Designing a minibinder for bacterial ribosomal protein bL9

A long, exposed helix is an awkward thing to grip. At this site on bL9, a protein of the large ribosomal subunit, nonpolar side chains lie scattered among lysines, glutamates and an arginine. A binder has to cover the greasy patches while leaving the neighbouring charges either paired or in water.

Target sequence: MKIILNEDVENLGGLGDIVEVKPGFARNYLFPRKLALQYNKHNEEMIKFKKIKARKKIEMEKLSAMELKQKLEELTLTITKKAGESETLFGSVTTMEIQGKLEEMGITLDKKKFHLEEPIKKLGLHVGKVKLMEEIEAELKIEVVKEGEDTETND

Starting binder, 90 residues: GFEDMSPEEKKVYLELQELFKKESEQFEKDKEKLKKSKKFRKEVMNHVIEMMKALIKITDKFDDNMDVYELAVRVKELYSEIGLFIIRVQ

Computed backbone of the complex, before any changes:
Amino acid sequence: MKIILNEDVENLGGLGDIVEVKPGFARNYLFPRKLALQYNKHNEEMIKFKKIKARKKIEMEKLSAMELKQKLEELTLTITKKAGESETLFGSVTTMEIQGKLEEMGITLDKKKFHLEEPIKKLGLHVGKVKLMEEIEAELKIEVVKEGEDTETND
Amino acid sequence: GFEDMSPEEKKVYLELQELFKKESEQFEKDKEKLKKSKKFRKEVMNHVIEMMKALIKITDKFDDNMDVYELAVRVKELYSEIGLFIIRVQ
Repeated sequence: MKIILNEDVENLGGLGDIVEVKPGFARNYLFPRKLALQYNKHNEEMIKFKKIKARKKIEMEKLSAMELKQKLEELTLTITKKAGESETLFGSVTTMEIQGKLEEMGITLDKKKFHLEEPIKKLGLHVGKVKLMEEIEAELKIEVVKEGEDTETND
Repeated sequence: GFEDMSPEEKKVYLELQELFKKESEQFEKDKEKLKKSKKFRKEVMNHVIEMMKALIKITDKFDDNMDVYELAVRVKELYSEIGLFIIRVQ
């Protein structure tokens, strides 16, 4: 029985693929779950539209990610922390602190997308990685400065 | 088909074809300069972003002409490829 896939199906194919399957598999598994449709010209045209719309959505997501990447890579976050004599922080800079600083700048970042290879435990310049999408990562520069009595900060 | 398009649709379709060809050829010529120049990468990335935004407007306006719509999506995909190349060489 010829069917056309209505979404990506593991071990069978991708959206819009025309596949031959046993009629029982189509009727009892694929059709009830809306994973495939019977192959005909009407369904082929409908899936073609769906596939092209999905491509547009992906490209819009890529555009948004590219814009955010540029925005993130143009800035350097400054975080003030208490530190000992050896440039070592008494604690570490957390992803929550970084997320909070970004939010102050009007940038909302899902904490799951931000990754530090190791915790920030020293003063100076550090780089975190932000996975915006499968193929698009941003490098976020983070400058950790020592808290002091003469430190000038905005609010 | 092309012959069934309105004059406006024909004009846009031909412009998209020419844009696709021109940008594809320019991208191949620009690859070495993109690898070498941070300033050029930034300029081209800004252009990519602007063009993808413009093509969104085209896909929104011509959503009832699948030939124009599909070609606009292909041109957006080309710009996306250029953007990803820039990201990879950084």

The binder meets the target with its second and third helices. All structures and binding effects described here come from computation, and none has been measured. Each design is made from, and compared with, the best design so far, initially the starting binder.

1. L84K+Q90E is predicted to diminish binding greatly. Binder Leu84, in helix 3, lies against target Met66 and Ile136, while the binder's terminal Gln90 only grazes target Lys69 and Glu73. The variant cannot be placed reliably on the target. Putting a charge on a nonpolar patch is a plausible cause, although the two replacements are not tested separately.

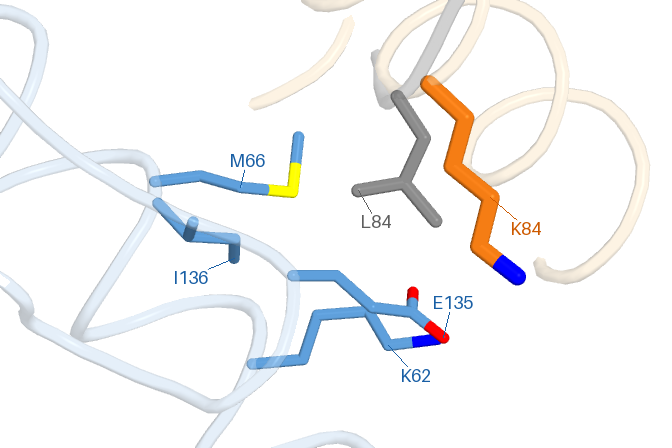
L84K beside target Lys62, Met66, Glu135 and Ile136, with the old side chain in gray, the new one in orange and target residues in blue. Only one of the repeated predictions is pictured each time, with dashes for its possible hydrogen bonds; the discussion ignores those that don't recur across predictions.

2. K53A+K76R is predicted to be harmless. In helix 2, binder Lys53 gives up a salt bridge to target Glu67 and most of its contact with target Leu63. In helix 3, Arg76 meets target Glu59 more fully than the lysine does. Either both effects are small or they cancel, and the starting binder is kept.

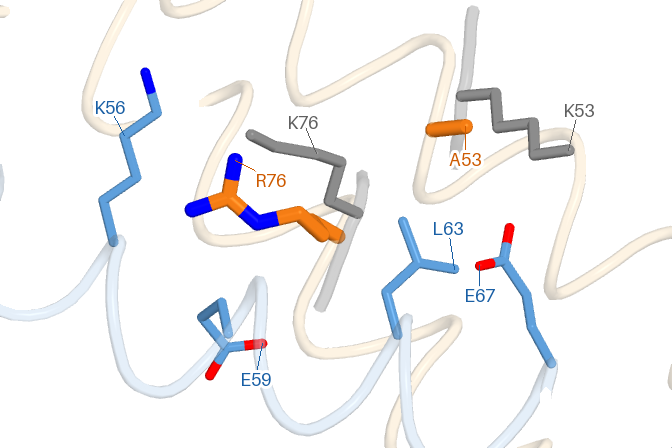
K53A and K76R with target Lys56, Glu59, Leu63 and Glu67.

3. K42Q+I87M is expected to be a weaker binder. Binder Lys42 in helix 2 pairs with target Glu74, and binder Ile87 in helix 3 rests on target Lys69 and Ile136. No dependable arrangement emerges for the variant, so the cost could lie in the lost charge, in trading a branched side chain for a flexible one, or in both.

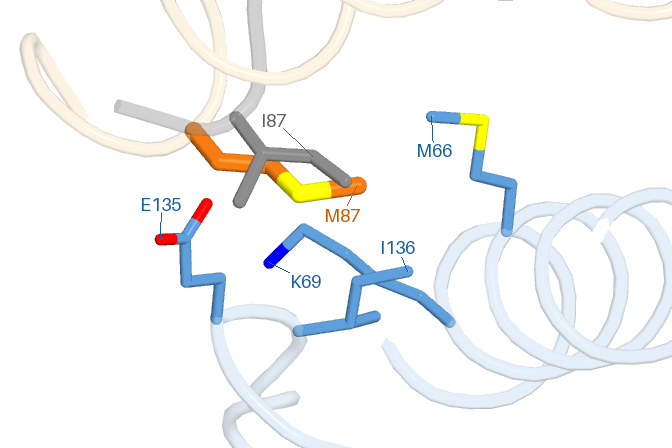
I87M with target Met66, Lys69, Glu135 and Ile136.

4. M52F+E77F is predicted to destabilize the complex severely. Binder Met52 in helix 2 touches target Leu63. Binder Glu77 in helix 3 forms a salt bridge with target Arg55, though it also sits near the like charge of target Glu59. The variant's placement is uncertain, but two rigid rings may fit poorly here, and Phe77 cannot balance the arginine's charge.

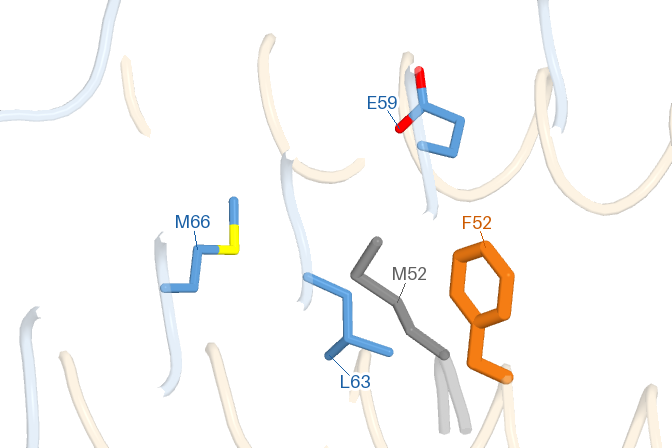
M52F, with the variant laid onto the earlier design's pose, near target Glu59, Leu63 and Met66.

5. E70Q+R88A is about as likely to bind as the starting binder, by the model. Both helix 3 residues begin with only marginal contacts. Binder Gln70 settles against target Ile52, while Ala88 loses the arginine's light touch on target Glu135. These look like minor exchanges, and neither is carried forward.

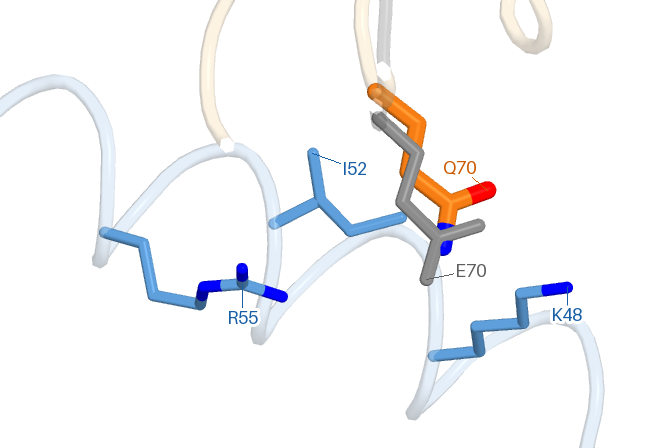
E70Q with target Lys48, Ile52 and Arg55.

6. D63E+M66K is predicted to boost binding and becomes the best design so far. In the loop before helix 3, binder Glu63 just reaches target Phe49 and Ile52, where Asp63 has no lasting contact. In helix 3, binder Lys66 loses the methionine's contact with target Ile52. Some packing elsewhere is lost too, so the contacts do not explain the gain. Both replacements are carried forward.

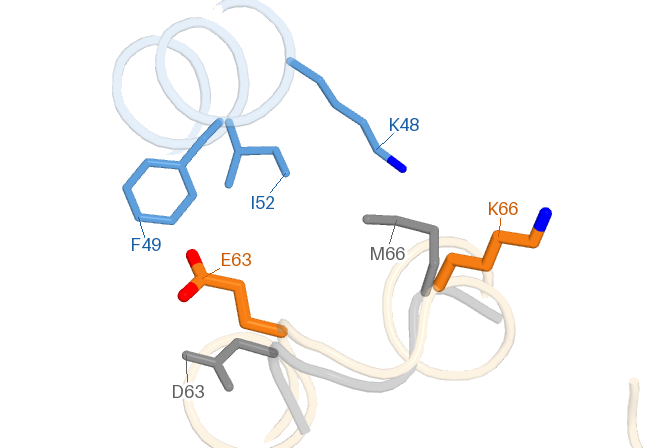
D63E and M66K, with the old binder laid onto the new pose, near target Lys48, Phe49 and Ile52.

7. K22R+K33R is predicted to leave binding essentially unchanged. Both positions belong to binder helix 1, and neither engages the target before or after. Exchanging one positive side chain for another away from the interface would be expected to matter little. The lysines stay.

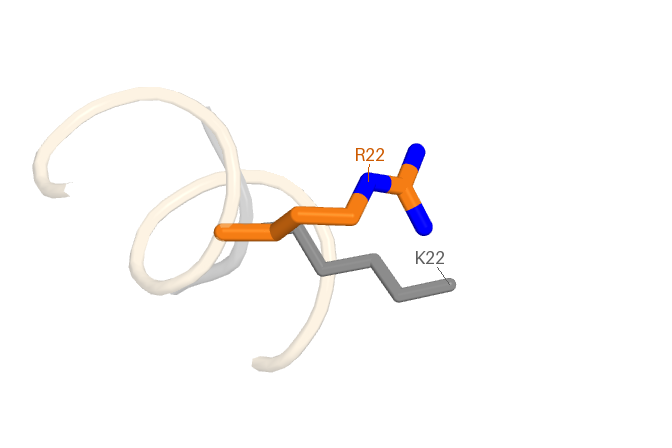
K22R, with no target residue close enough to be drawn.

8. E63W+R88P is predicted to be harmful. Binder Trp63 gains contact with target Ile52, but Pro88 removes the salt bridge that binder Arg88 makes with target Glu135 in the best design so far. Since alanine at position 88 is tolerated in design 5, albeit in another background, proline's tendency to disrupt a helix may add to the cost.

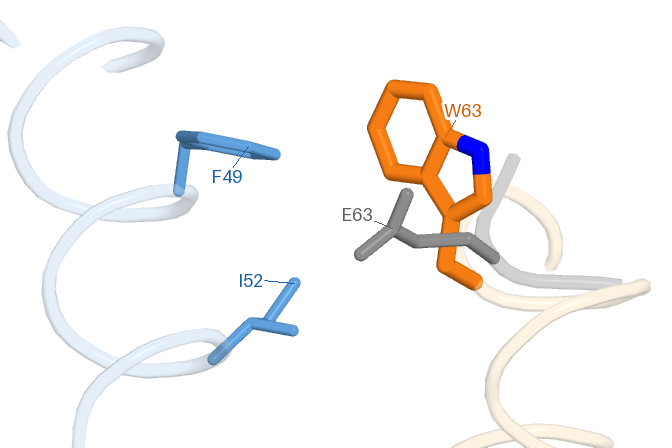
E63W with target Phe49 and Ile52.

9. K53Y+L84V is less likely to bind, by the model. Binder Tyr53 keeps contact with target Leu63 and offers target Glu67 a hydrogen bond in place of a salt bridge. Binder Val84 scarcely reaches target Met66 and Glu135, both of which the leucine covers. With position 53 still engaged, the shorter side chain at 84 is the likelier cause.

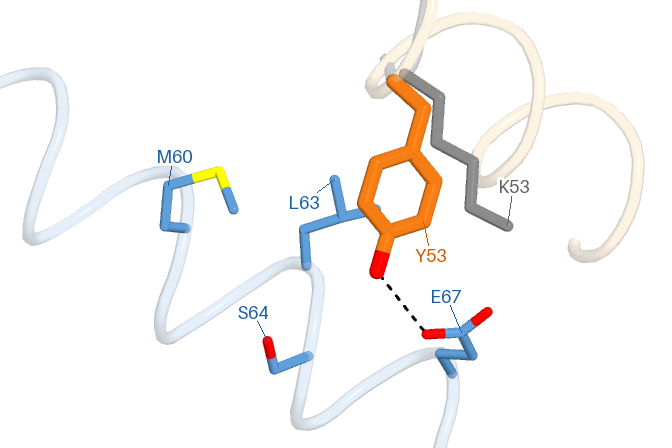
K53Y with target Met60, Leu63, Ser64 and Glu67.

10. K53L+L84F is expected to be a much weaker binder, and it yields no trustworthy model of the complex. Binder Leu53 cannot pair with the charge of target Glu67, and Phe84 brings a broad ring to the leucine's place beside target Met66 and Glu135. Being nonpolar may not be enough at position 84 if the shape differs.

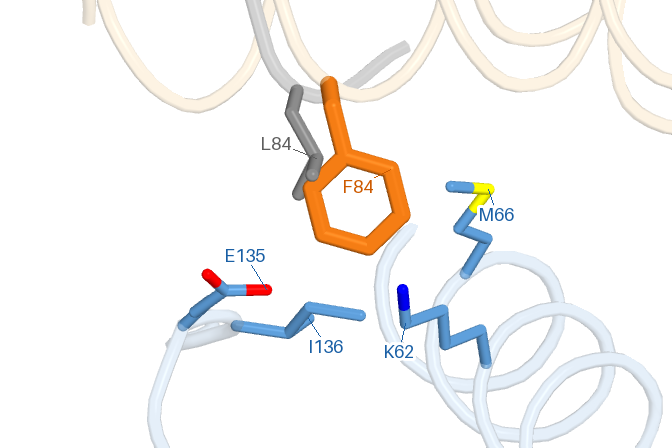
L84F with target Lys62, Met66, Glu135 and Ile136.

11. E43K+G83M is predicted to diminish binding. Binder position 43, in helix 2, stays clear of the target. In helix 3, Met83 adds packing against target Lys62 and Met66, yet binder Glu70 loses a salt bridge to target Arg55 and binder Ile87 leaves target Lys69. Bulk in place of glycine may shift the helix at the expense of other contacts.

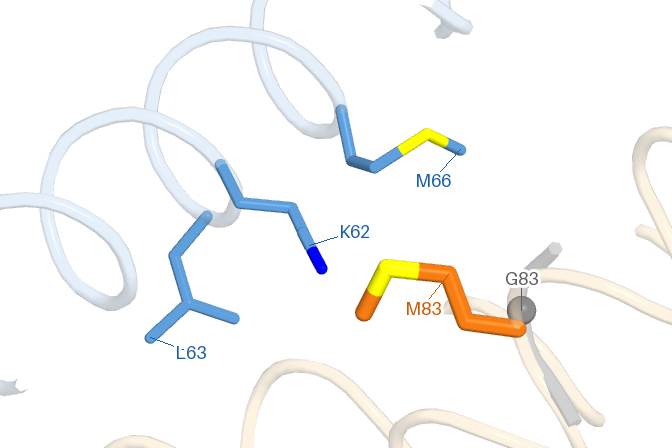
G83M with target Lys62, Leu63 and Met66.

12. S80A+L84V is predicted to be very harmful. In helix 3, binder Ala80 lacks the hydroxyl with which serine hydrogen bonds to target Lys62. Binder Val84 now leans on that lysine instead of target Met66 and Glu135. The penalty exceeds that of design 9, which shares L84V. This hints that Ser80 is useful, though that design also changes position 53.

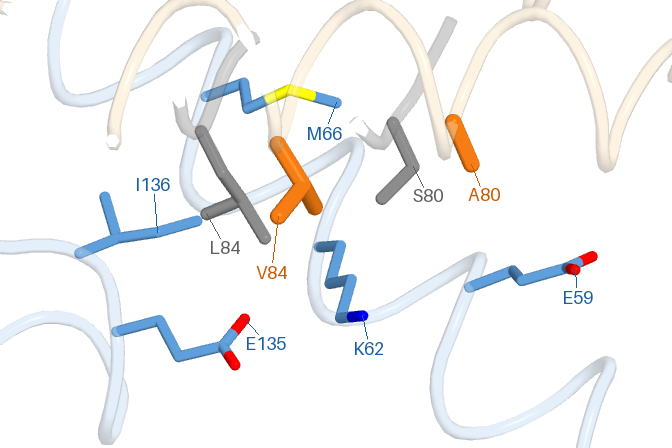
S80A and L84V with target Glu59, Lys62, Met66, Glu135 and Ile136.

13. D60L+L84E is far less likely to bind, by the model. Binder Asp60 in helix 2 pairs with target Lys56, which leucine cannot do. Binder Glu84 would bring a negative charge up to the target's nonpolar Met66 and acidic Glu135. Either could be costly, but the variant has no reliable bound structure in which to check.

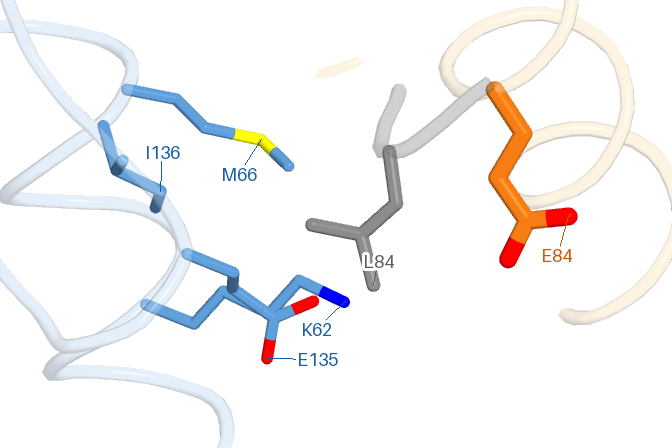
L84E with target Lys62, Met66, Glu135 and Ile136.

14. D60N+E70R is predicted to destabilize the complex. Binder Asn60 retains only a hydrogen bond to target Lys56, and binder Arg70 finds no partner where the glutamate pairs with target Arg55. The loss of these salt bridges suggests that this positive stretch of the target is best met by acidic side chains.

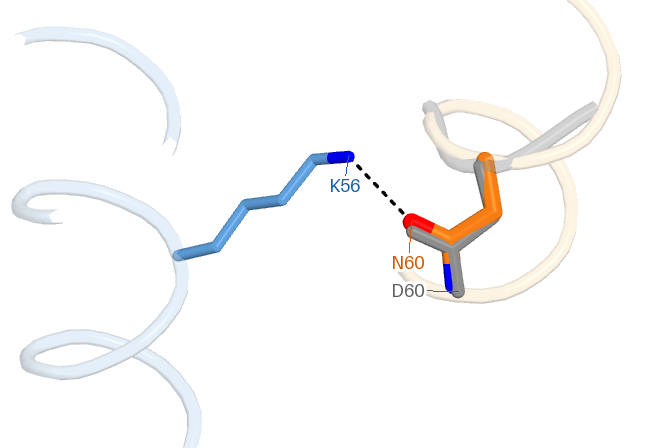
D60N with target Lys56.

15. D60F+S80F is expected to be a weaker binder. Binder Phe60 lies along target Lys56, and binder Phe80 reaches target Lys62, Met66, Met133 and Ile136. The price is the salt bridge to the first lysine and the hydrogen bond to the second. The added nonpolar contact apparently fails to repay those polar interactions.

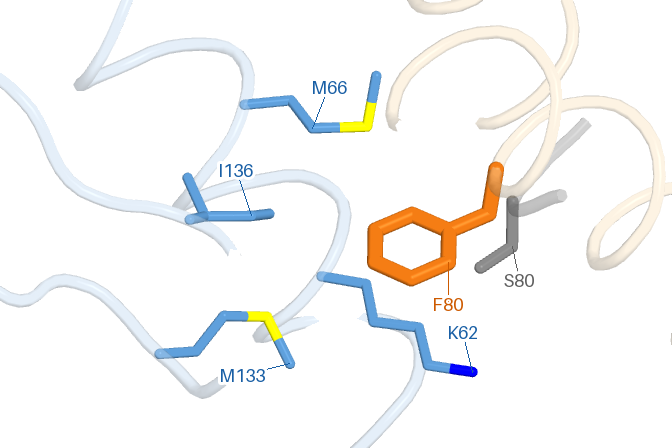
S80F with target Lys62, Met66, Met133 and Ile136.

16. I49V+V73E is predicted to diminish binding sharply. Binder Ile49 in helix 2 nestles among target Leu63, Met66 and Glu67, while binder Val73 in helix 3 rests against target Arg55. The model finds no convincing placement for the variant. Val49 may leave a gap, and Glu73, despite the nearby arginine, may bury a charge where close packing is needed.

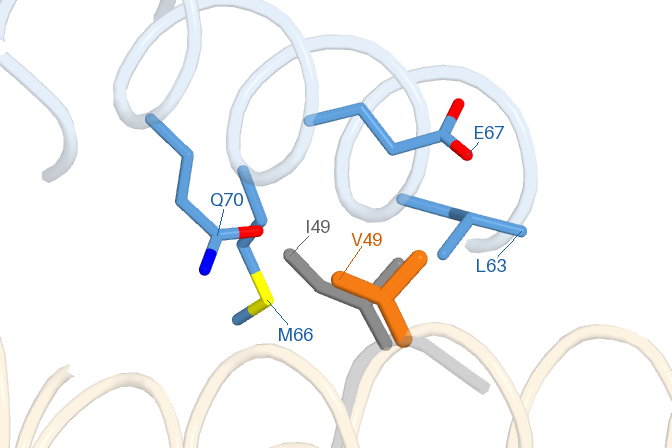
I49V with target Leu63, Met66, Glu67 and Gln70.

17. M52S+S80R is predicted to destabilize the complex greatly. In the best design so far, binder Met52 only brushes target Leu63 and Met66, and binder Ser80 hydrogen bonds to target Lys62. How the variant would sit is unclear. Arg80 could crowd the interface and repel that lysine, while Ser52 removes nonpolar bulk that may also support the binder's fold.

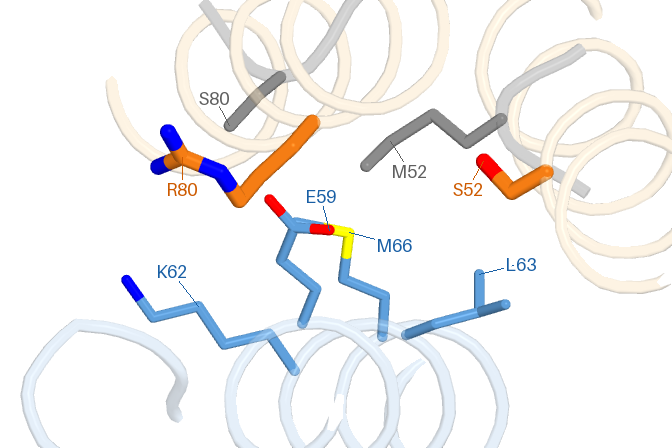
M52S and S80R with target Glu59, Lys62, Leu63 and Met66.

18. E63D+K76I is predicted to boost binding greatly and becomes the best design so far. Binder position 63 returns to aspartate and only skims target Phe49. Binder Ile76 gives up the lysine's salt bridge with target Glu59 but still lies against that residue, and binder Met52 now meets target Glu59 and Leu63. Binder Met45 and Ser80 lose some contacts. A compact nonpolar side chain at 76 may let the helices seat better, although its effect is not isolated from the loop replacement.

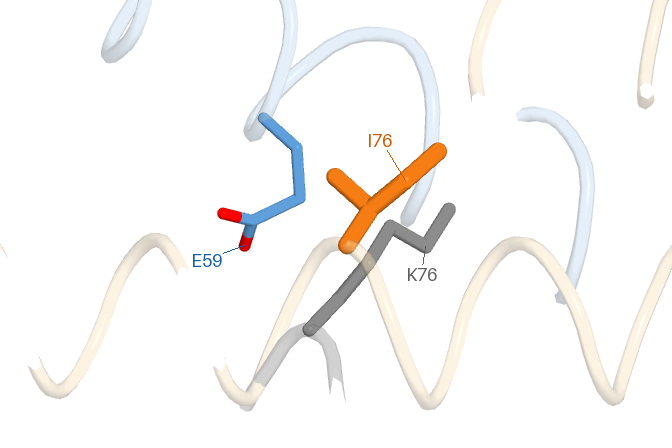
K76I with target Glu59.

The best design overall is design 18, which differs from the starting binder by M66K+K76I and is expected to be a much stronger binder. Its interface is modelled with confidence, and in it binder Lys66 rests on target Phe49.

Final sequence: GFEDMSPEEKKVYLELQELFKKESEQFEKDKEKLKKSKKFRKEVMNHVIEMMKALIKITDKFDDNKDVYELAVRVIELYSEIGLFIIRVQ

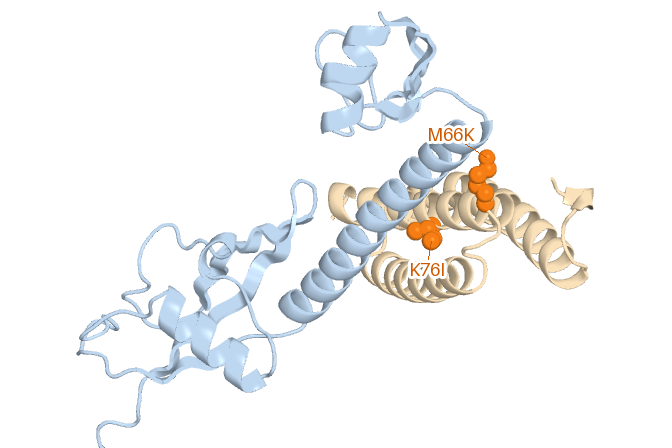
The whole final complex, with the target in pale blue, the binder in pale orange and the side chains that differ from the start as orange spheres.

The predictions favor a nonpolar strip running along the target helix. From binder helix 2, Ile49, Met52 and Ile56 together cover target Met60, Leu63 and Met66. From helix 3, Tyr69 and Val73 cover the area around target Ile52, Ile76 meets target Glu59, and Leu84 and Ile87 reach target Ile136. Leucine appears especially well suited to position 84, since every design with a charged, smaller or aromatic residue there fares worse, though always alongside a second replacement.

Around this strip, the predictions favor matched polar partners: acidic binder Asp60 for target Lys56, acidic Glu70 and Glu77 for target Arg55, Asn46 for target Gln70, and a small hydrogen-bonding Ser80, which ends up paired with target Glu59. Not every salt bridge seems necessary, as those of binder Lys53 and Lys76 can be lost without a net predicted penalty. The changes to avoid appear to be adding charge to the strip or trimming its side chains, placing bulk at binder positions 80 and 83, putting proline in helix 3, and removing the acid opposite target Lys56.